Biochemist: The target is a DUF6916 domain-containing protein from Gammaproteobacteria, possibly a single domain of it: MDSYNFRNLTSIIGEKITVTDKQGNQVQLTLSSVTKNKIDGEQWEAFTASYIGSDGFHIPQGTYSFKHELFGEKQLFLVPNSQTSYETVVTRERANLAEA

The starting nanobody, numbered sequentially along its chain, is: QVQLQESGGGLVQAGGSLRLSCAASGRNFRELFIGWFRQAPGKEREFVAAVYLGSDFKYNADSVKGRFTISRDNAKNTVSLQMNSLKPEDTAVYYCAAGRGLRRLLRRAAYWGQGTQVTVSS

Here is the predicted structure of the unmutated complex.
């Protein structure tokens, strides 16, 4: 079960997530919203997470380590939408769960 | 620190409406979830609705969905709760509360107002 999921992310909207690049540089982003994508359903888990940074830095498009106590560490492709806003998209086939 | 002050409570007949307001002051309040809880006599305090000041993300309890609307005004640093179609069971003291994130607001809100009484007569 992947802990970087719609329910867990919704519960931590407004919290800071640590984003680390390959050189070990770290910044914090604030999770600002999570939205289910149109393909989300019984077979697919699909959502977009939006993040807000600060004027003090800008993160170029790429893959980074995202860390938070609730989901641990996840490598995610980050796309900037503006100087201070970013998004990640998850699309994955749902696993068979014993109890959800 | 953050300070919260509620206003707008009062007496209203069933079927009526009230608008509650929560004025926020302090540092970094734009990073907060701000929302409303209520407590009726003899009952546990319950969550009503919340909004994230950073993105306008909104979250409502099922019990008030469709009747209550939460909104923010970041220019005035206020959060409002529009309460429509009021019922006697909505009678409670309504509290404004704030936390850094939805789960912290719901579990252990860091900041609380003093409350405003809403009474809905049958």
């Amino acid at each position: 079960m992947d802990s970087y999921n719609f329910r867990n992310l919704t519960s931590i909207i407004g919290e800071k997530i640590t984003v680390t690049d390959k050189q070990g540089n770290q910044v914090q982003l604030t999770l600002s919203s999570v939205t289910k994508n149109k393909i989300d359903g019984e077979q697919w888990e699909a959502f977009t997470a939006s993040y807000i940074g600060s004027d003090g830095f800008h993160i170029p498009q790429g893959t980074y380590s995202f860390k938070h106590e609730l989901f641990g560490e996840k490598q995610l492709f980050l796309v900037p939408n503006s100087q201070t806003s970013y998004e990640t998209v998850v699309t994955r086939e749902r696993a068979n769960l014993a109890e959800a | 620190q953050v300070q919260l002050q509620e206003s707008g409570g009062g007496l209203v007949q069933a079927g009526g409406s009230l608008r509650l307001s929560c004025a926020a002051s302090g540092r970094n309040f734009r990073e907060l979830f701000i929302g409303w809880f209520r407590q009726a006599p003899g009952k546990e305090r319950e969550f009503v609705a919340a909004v994230y000041l950073g993105s306008d993300f909104k979250y409502n309890a099922d019990s008030v969905k469709g009747r209550f609307t939460i909104s923010r005004d970041n220019a005035k640093n206020t959060v409002s709760l529009q309460m429509n179609s009021l019922k006697p069971e909505d009678t409670a003291v309504y509290y404004c509360a704030a936390g850094r994130g939805l789960r912290r607001l719901l579990r252990r809100a860091a900041y609380w107002g003093q409350g405003t009484q809403v009474t809905v007569s049958s």

Structural biologist: Every structure here, and every verdict on binding, is computed rather than measured.

Biochemist: The first step is p.Tyr52Ile + p.Arg100Asn + p.Gly101Leu + p.Arg104Tyr. What do the original residues touch?

Structural biologist: In CDR2, Tyr52 rests against target Ile13, Gly14 and Ser32. In CDR3, Arg100 and Gly101 graze the area around target Glu15, with which Arg104 forms a salt bridge. The variant ranks far lower than the starting design and has no reliable pose. Losing an aromatic ring and positive charge may both matter.

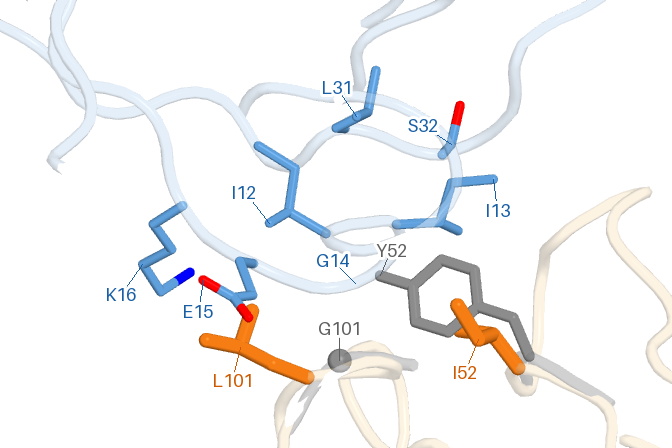
p.Tyr52Ile + p.Gly101Leu overlaid on the earlier pose near target Ile13, Gly14 and Glu15, with old side chains gray, new ones orange and target residues blue. Dashes in these pictures mark polar contacts in a single prediction; the text counts only contacts that most of the models share.

Biochemist: What about p.Gly54Phe + p.Ser55Asn + p.Arg100Met + p.Gly101Ser?

Structural biologist: Gly54 skims target Ile52, Ser55 hydrogen-bonds to the backbone of target Ser32, and Arg100 and Gly101 make their light contacts. This ranks about level, so the parent sequence stays. Phe54 packs against Ile52, Asn55 keeps the hydrogen bond, and Ser101 adds one to Glu15. Extra contacts evidently need not improve a design.

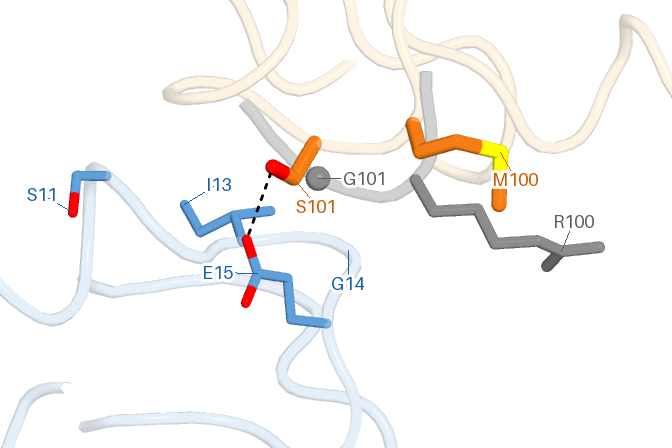
p.Gly101Ser + p.Arg100Met beside target Gly14 and Glu15.

Biochemist: And p.Phe33Tyr + p.Ser55Gly + p.Leu102Gln + p.Arg103Leu?

Structural biologist: Phe33, in CDR1, contacts target Ile13, and Ser55 holds Ser32. Leu102 lies against target Thr10 and Ser11 and bonds backbone to backbone with Ile13. Arg103 does likewise with Ser11, and forms salt bridges with target Glu15 and Glu69. The variant is expected to be a much weaker binder, with no dependable pose. Removing those salt bridges is one plausible cause.

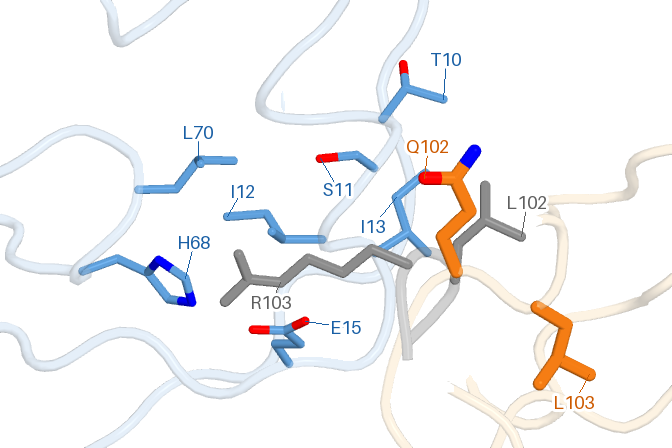
p.Arg103Leu + p.Leu102Gln overlaid on the earlier pose near target Thr10, Ser11 and Glu15.

Biochemist: How does p.Phe33Asn + p.Phe57Leu fare?

Structural biologist: Both rings meet target Ile13, and Phe57, in CDR2, also reaches target Ser33. The pair underperforms badly in silico, leaving the pose uncertain. Ile13 is a hydrophobic loop residue, and smaller or more polar neighbors probably cover it less well.

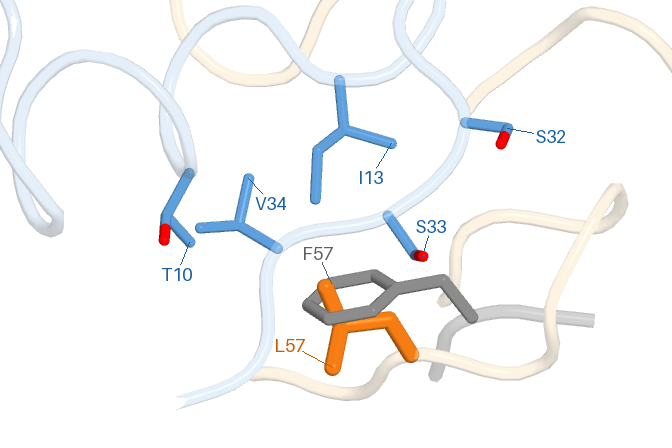
p.Phe57Leu near target Ile13 and Ser33.

Biochemist: What does p.Gly54Leu do alone?

Structural biologist: Gly54 has only that faint contact with target Ile52. The mutation is expected to help, and this becomes the parent sequence. Leu54 still only brushes Ile52, while Phe57 gains target Thr10 and Arg103 loses its packing against Ser11 and Ile12. The contacts offer no clear explanation, though replacing a flexible glycine might steady CDR2.

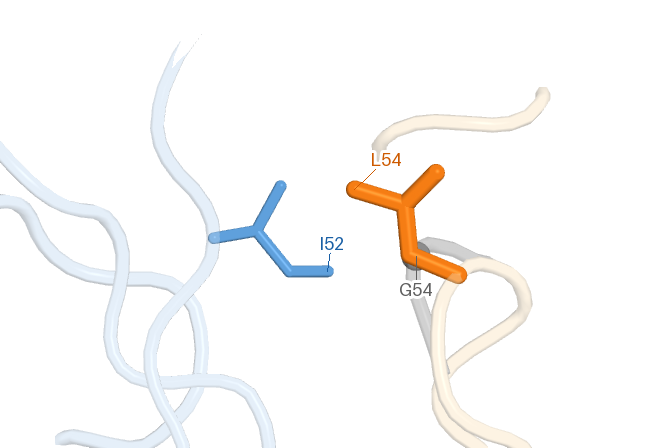
p.Gly54Leu beside target Ile52.

Biochemist: From there, p.Phe33Asp + p.Phe57Tyr?

Structural biologist: Phe33 sits on target Ile13, and Phe57 spans Thr10, Ile13 and Ser33. The result ranks far below the parent sequence and cannot be placed reliably. Burying a carboxylate against isoleucine is probably costly, though the new hydroxyl could contribute too.

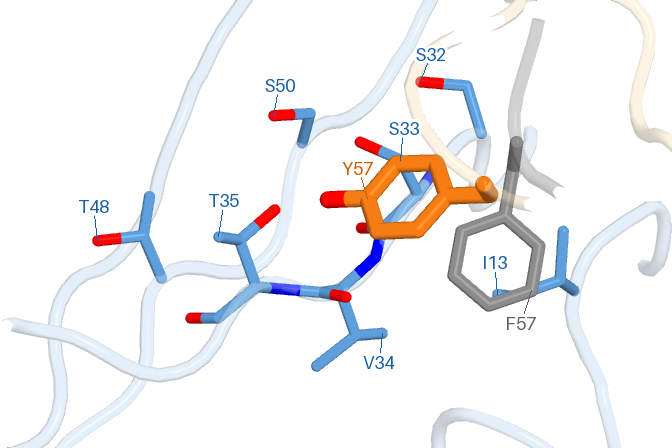
p.Phe57Tyr overlaid on the earlier pose near target Ile13, Ser32 and Ser33.

Biochemist: And p.Phe33Leu + p.Tyr52Phe?

Structural biologist: Both residues touch target Ile13, with Tyr52 extending to Gly14 and Ser32. This is expected to be a stronger binder, and both mutations carry forward. Leu33 keeps Ile13, and Phe52 adds target Thr30 to the tyrosine's contacts. Arg103 regains its packing on Ser11 and Ile12, while Phe57 loses Thr10. Purely nonpolar side chains may fit better here, but neither mutation can take sole credit.

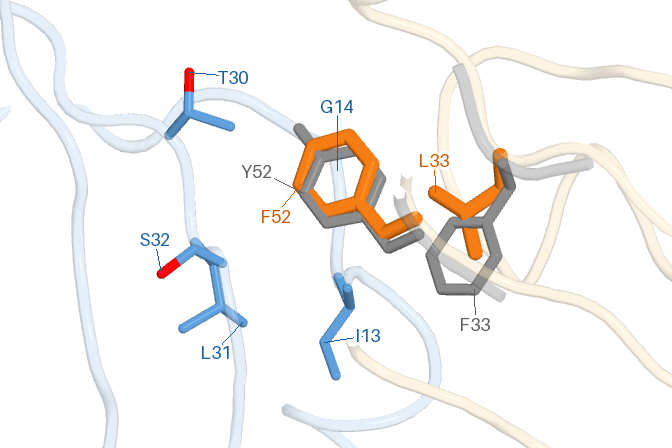
p.Tyr52Phe + p.Phe33Leu around target Ile13, Gly14, Thr30 and Ser32.

Biochemist: What happens with p.Arg103Ala?

Structural biologist: Arg103 lies along target Ser11 and Ile12, its charge paired with Glu15 and Glu69. Trimming it is expected to hurt greatly. Ala103 retains the backbone hydrogen bond and packing with Ser11, but loses Ile12 and the salt bridges. As a lone mutation, this is good evidence that the long, positive side chain matters.

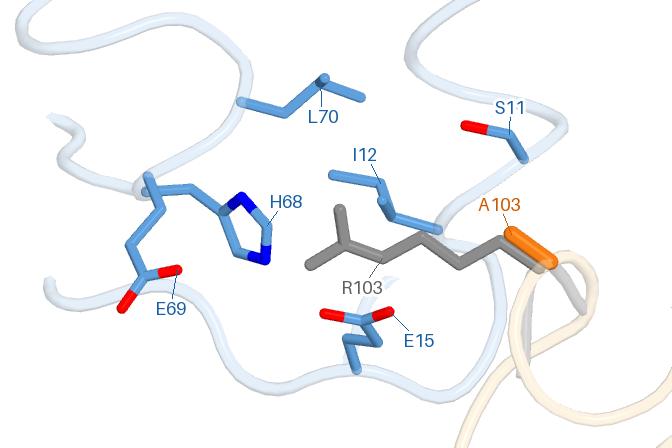
p.Arg103Ala near target Ser11, Glu15 and Glu69.

Biochemist: Next comes p.Ser55Leu + p.Leu102Phe.

Structural biologist: Ser55 hydrogen-bonds to target Ser32, and Leu102 nestles against Thr10 and Ser11 in a target helix. The variant ranks much lower, with no trustworthy pose. Leucine's side chain cannot hydrogen-bond, and phenylalanine may be the wrong shape for that helix; either could be responsible.

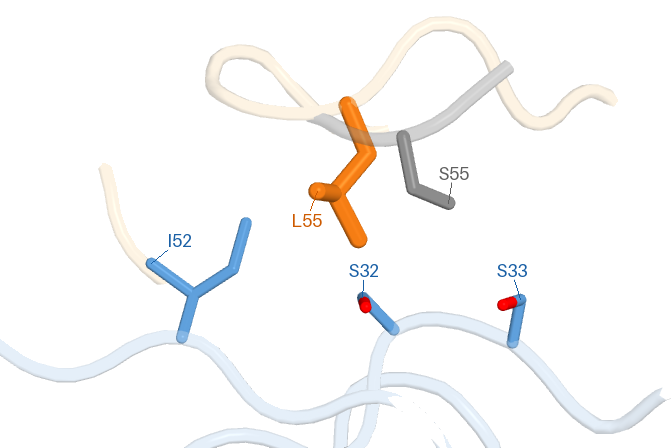
p.Ser55Leu near target Ser32, Ser33 and Ile52.

Biochemist: What about p.Phe57Glu by itself?

Structural biologist: In this parent sequence, Phe57 packs against target Ile13. Glutamate underperforms severely in silico, and the pose becomes unreliable. The likely reason is that a charged group, which prefers water, replaces a ring that shields a hydrophobic side chain.

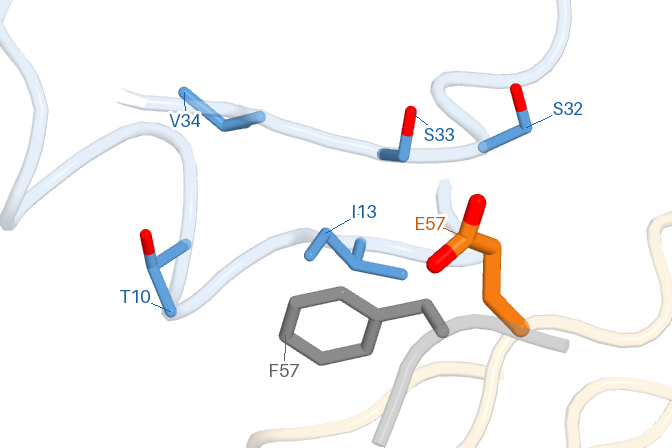
p.Phe57Glu near target Thr10, Ile13 and Ser33.

Biochemist: And p.Leu33Lys + p.Ser55Ile + p.Phe57Thr + p.Tyr59Asp?

Structural biologist: Leu33 and Phe57 flank target Ile13, Ser55 bonds to Ser32, and Tyr59 has no lasting target contact. A far weaker binder is expected, without a credible pose. The set probably erodes both the nonpolar cover over Ile13 and the hydrogen bond to Ser32.

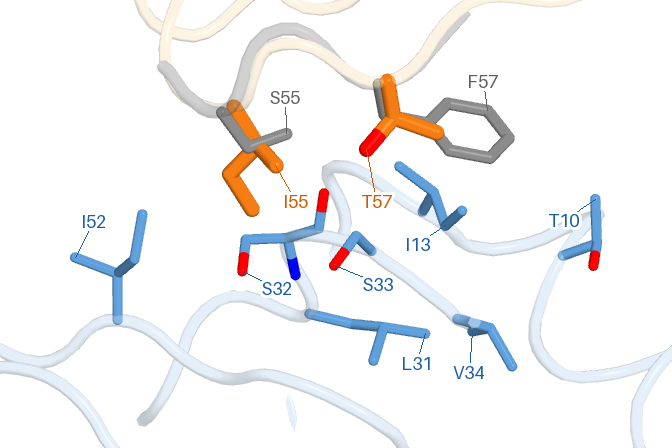
p.Ser55Ile + p.Phe57Thr overlaid on the earlier pose near target Ile13, Ser32 and Ser33.

Biochemist: How about p.Leu54Trp + p.Leu102Asn?

Structural biologist: Leu54 grazes target Ile52, while Leu102 covers Thr10 and Ser11. Together the mutations are expected to hurt considerably, and no firm pose emerges. Since position 54 accepted phenylalanine in an earlier combination, I suspect the loss of Leu102, although tryptophan could be too bulky.

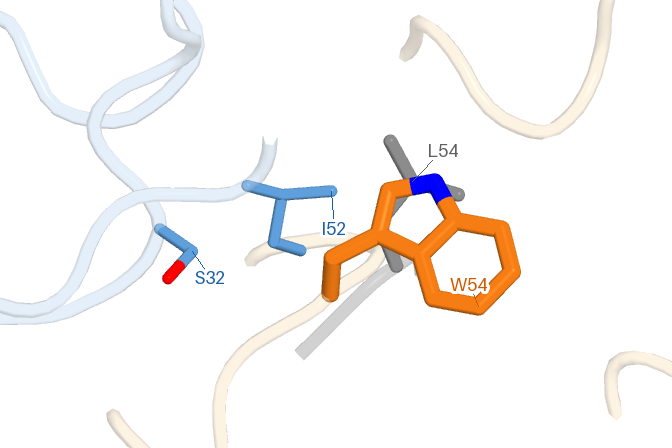
p.Leu54Trp overlaid on the earlier pose near target Ser32 and Ile52.

Biochemist: Then p.Leu33Tyr + p.Leu102Asp?

Structural biologist: Leu33 meets the side of target Ile13, and Leu102 bonds to its backbone while resting on Thr10 and Ser11. This ranks far lower and lacks a convincing pose. Both mutations put polar groups at nonpolar contacts, and the aspartate may also be repelled by target Glu15.

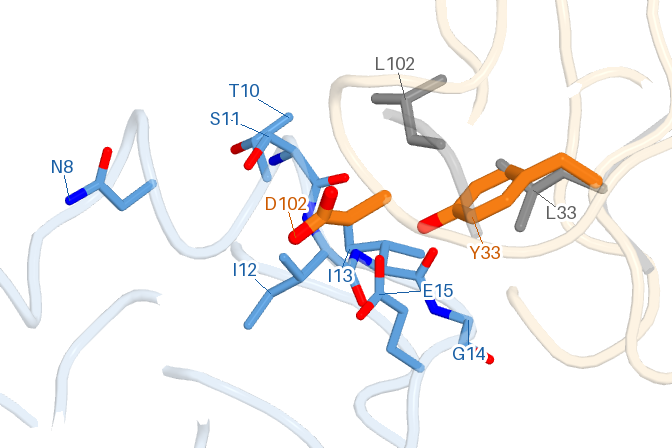
p.Leu102Asp + p.Leu33Tyr overlaid on the earlier pose near target Thr10, Ser11 and Ile13.

Biochemist: What of p.Leu54Ile + p.Phe57Tyr + p.Leu102Lys + p.Arg103Gln?

Structural biologist: Leu54 skims target Ile52, Phe57 touches Ile13, Leu102 lies on the helix, and Arg103 pairs with Glu15 and Glu69. The variant underperforms heavily in silico, its pose unresolved. Neutral glutamine cannot form salt bridges, which fits the alanine result, and a lysine next door apparently does not compensate.

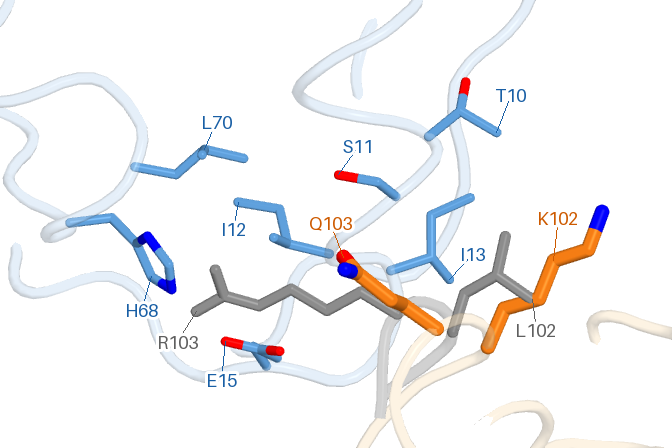
p.Arg103Gln + p.Leu102Lys near target Thr10, Ser11 and Glu15.

Biochemist: And p.Phe29Val + p.Leu32Tyr + p.Lys58Thr + p.Gly99Ala?

Structural biologist: These binder residues are spread over the CDRs, and none touches the target consistently. The combination outperforms the parent sequence in silico and replaces it. The new residues make no steady contact either, but Phe57 regains target Thr10 and Arg104 recovers its salt bridge with Glu15. The effect seems indirect, perhaps through loop shape, and cannot be assigned to one mutation.

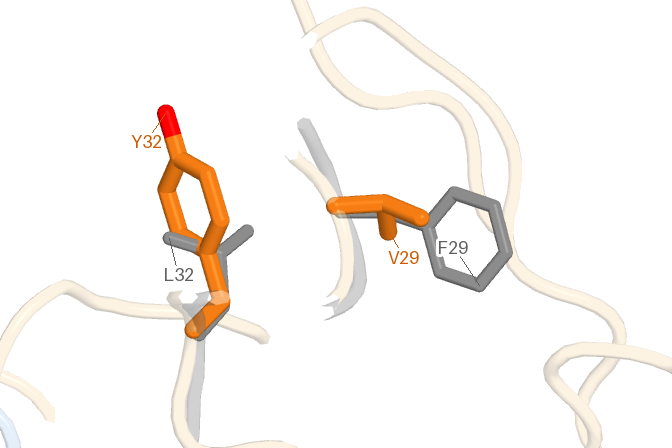
p.Phe29Val + p.Leu32Tyr, with no target residue close enough to draw.

Biochemist: What follows from p.Ser55Asp + p.Phe57Ser + p.Gly101Ser + p.Arg104His?

Structural biologist: Ser55 bonds to target Ser32, Phe57 spans Thr10, Ile13 and Ser33, Gly101 grazes Ile13 through Glu15, and Arg104 pairs with Glu15. This is expected to be a much weaker binder. Asp55 and Ser101 hydrogen-bond to Ser32 and Glu15 respectively, and Leu54 and Tyr59 settle against target Ile52 and Ile13. But Ser57 loses Ile13, His104 hardly reaches Glu15, and Leu102 loses Ser11. The missing ring and salt bridge probably outweigh the gains.

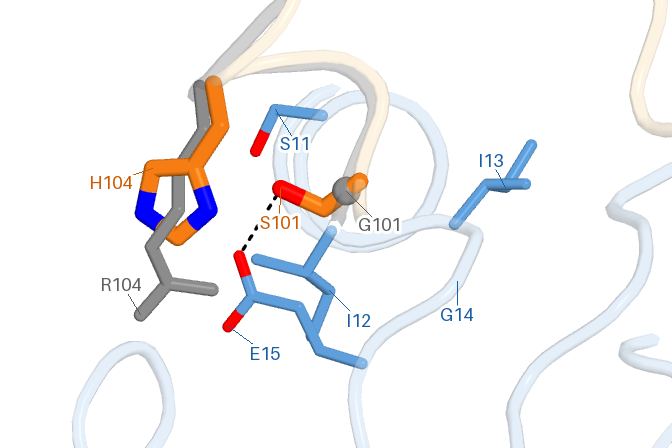
p.Gly101Ser + p.Arg104His near target Ile13, Gly14 and Glu15.

Biochemist: And p.Ser55Asn + p.Phe57Ser + p.Gly101Tyr + p.Leu102Phe?

Structural biologist: Ser55, Phe57 and Gly101 start with those same contacts, and Leu102 sits on target Thr10 and Ser11. The variant ranks far lower, with no dependable pose. Asn55 was tolerated before, so losing the ring at 57 or crowding CDR3 with aromatics seems the likelier cause.

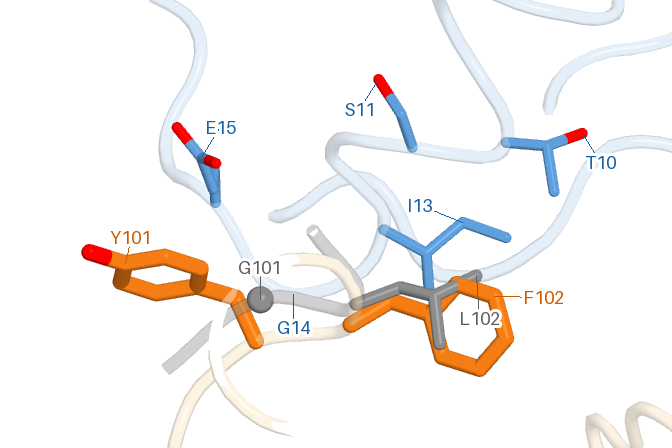
p.Leu102Phe + p.Gly101Tyr near target Thr10, Ser11, Ile13 and Glu15.

Biochemist: Which design comes out best overall?

Structural biologist: The one carrying p.Phe29Val + p.Leu32Tyr + p.Phe33Leu + p.Tyr52Phe + p.Gly54Leu + p.Lys58Thr + p.Gly99Ala. It ranks far higher than the start, with moderate confidence in its predicted interface: QVQLQESGGGLVQAGGSLRLSCAASGRNVREYLIGWFRQAPGKEREFVAAVFLLSDFTYNADSVKGRFTISRDNAKNTVSLQMNSLKPEDTAVYYCAAARGLRRLLRRAAYWGQGTQVTVSS

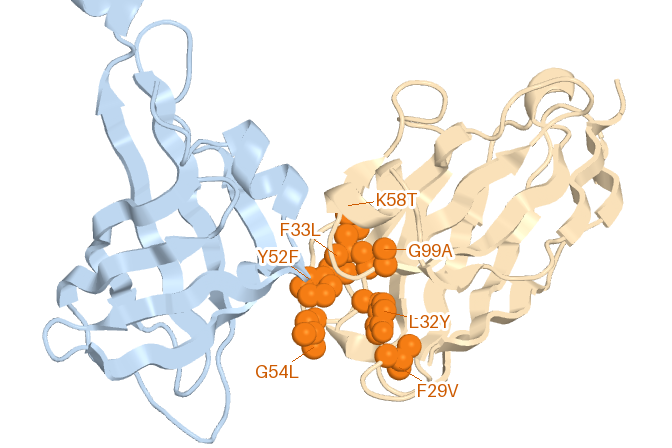
The final complex, target pale blue and binder pale orange, with side chains that differ from the start as orange spheres.

Biochemist: So what does this target want from a binder?

Structural biologist: The predictions favor nonpolar side chains around target Ile13, supplied by binder Leu33, Phe52 and Phe57. They favor Leu102 against the target helix, with the backbone of binder residues 102 and 103 hydrogen-bonded to Ile13 and Ser11. Arg103 provides a long, positive side chain for target Glu15 and Glu69, supported by Arg104 at Glu15. Binder position 55 suits a small polar residue that can bond to the backbone of target Ser32, and position 54 does better with leucine than glycine.

They disfavor polar or charged residues at binder positions 33 and 57, replacing Leu102, greasy residues at 55, and removing the charge at 103 or 104. Lone mutations support these warnings only at 57 and 103; the rest are inferred from combinations. The predicted gains come from keeping that core chemistry while refining the residues in and around it.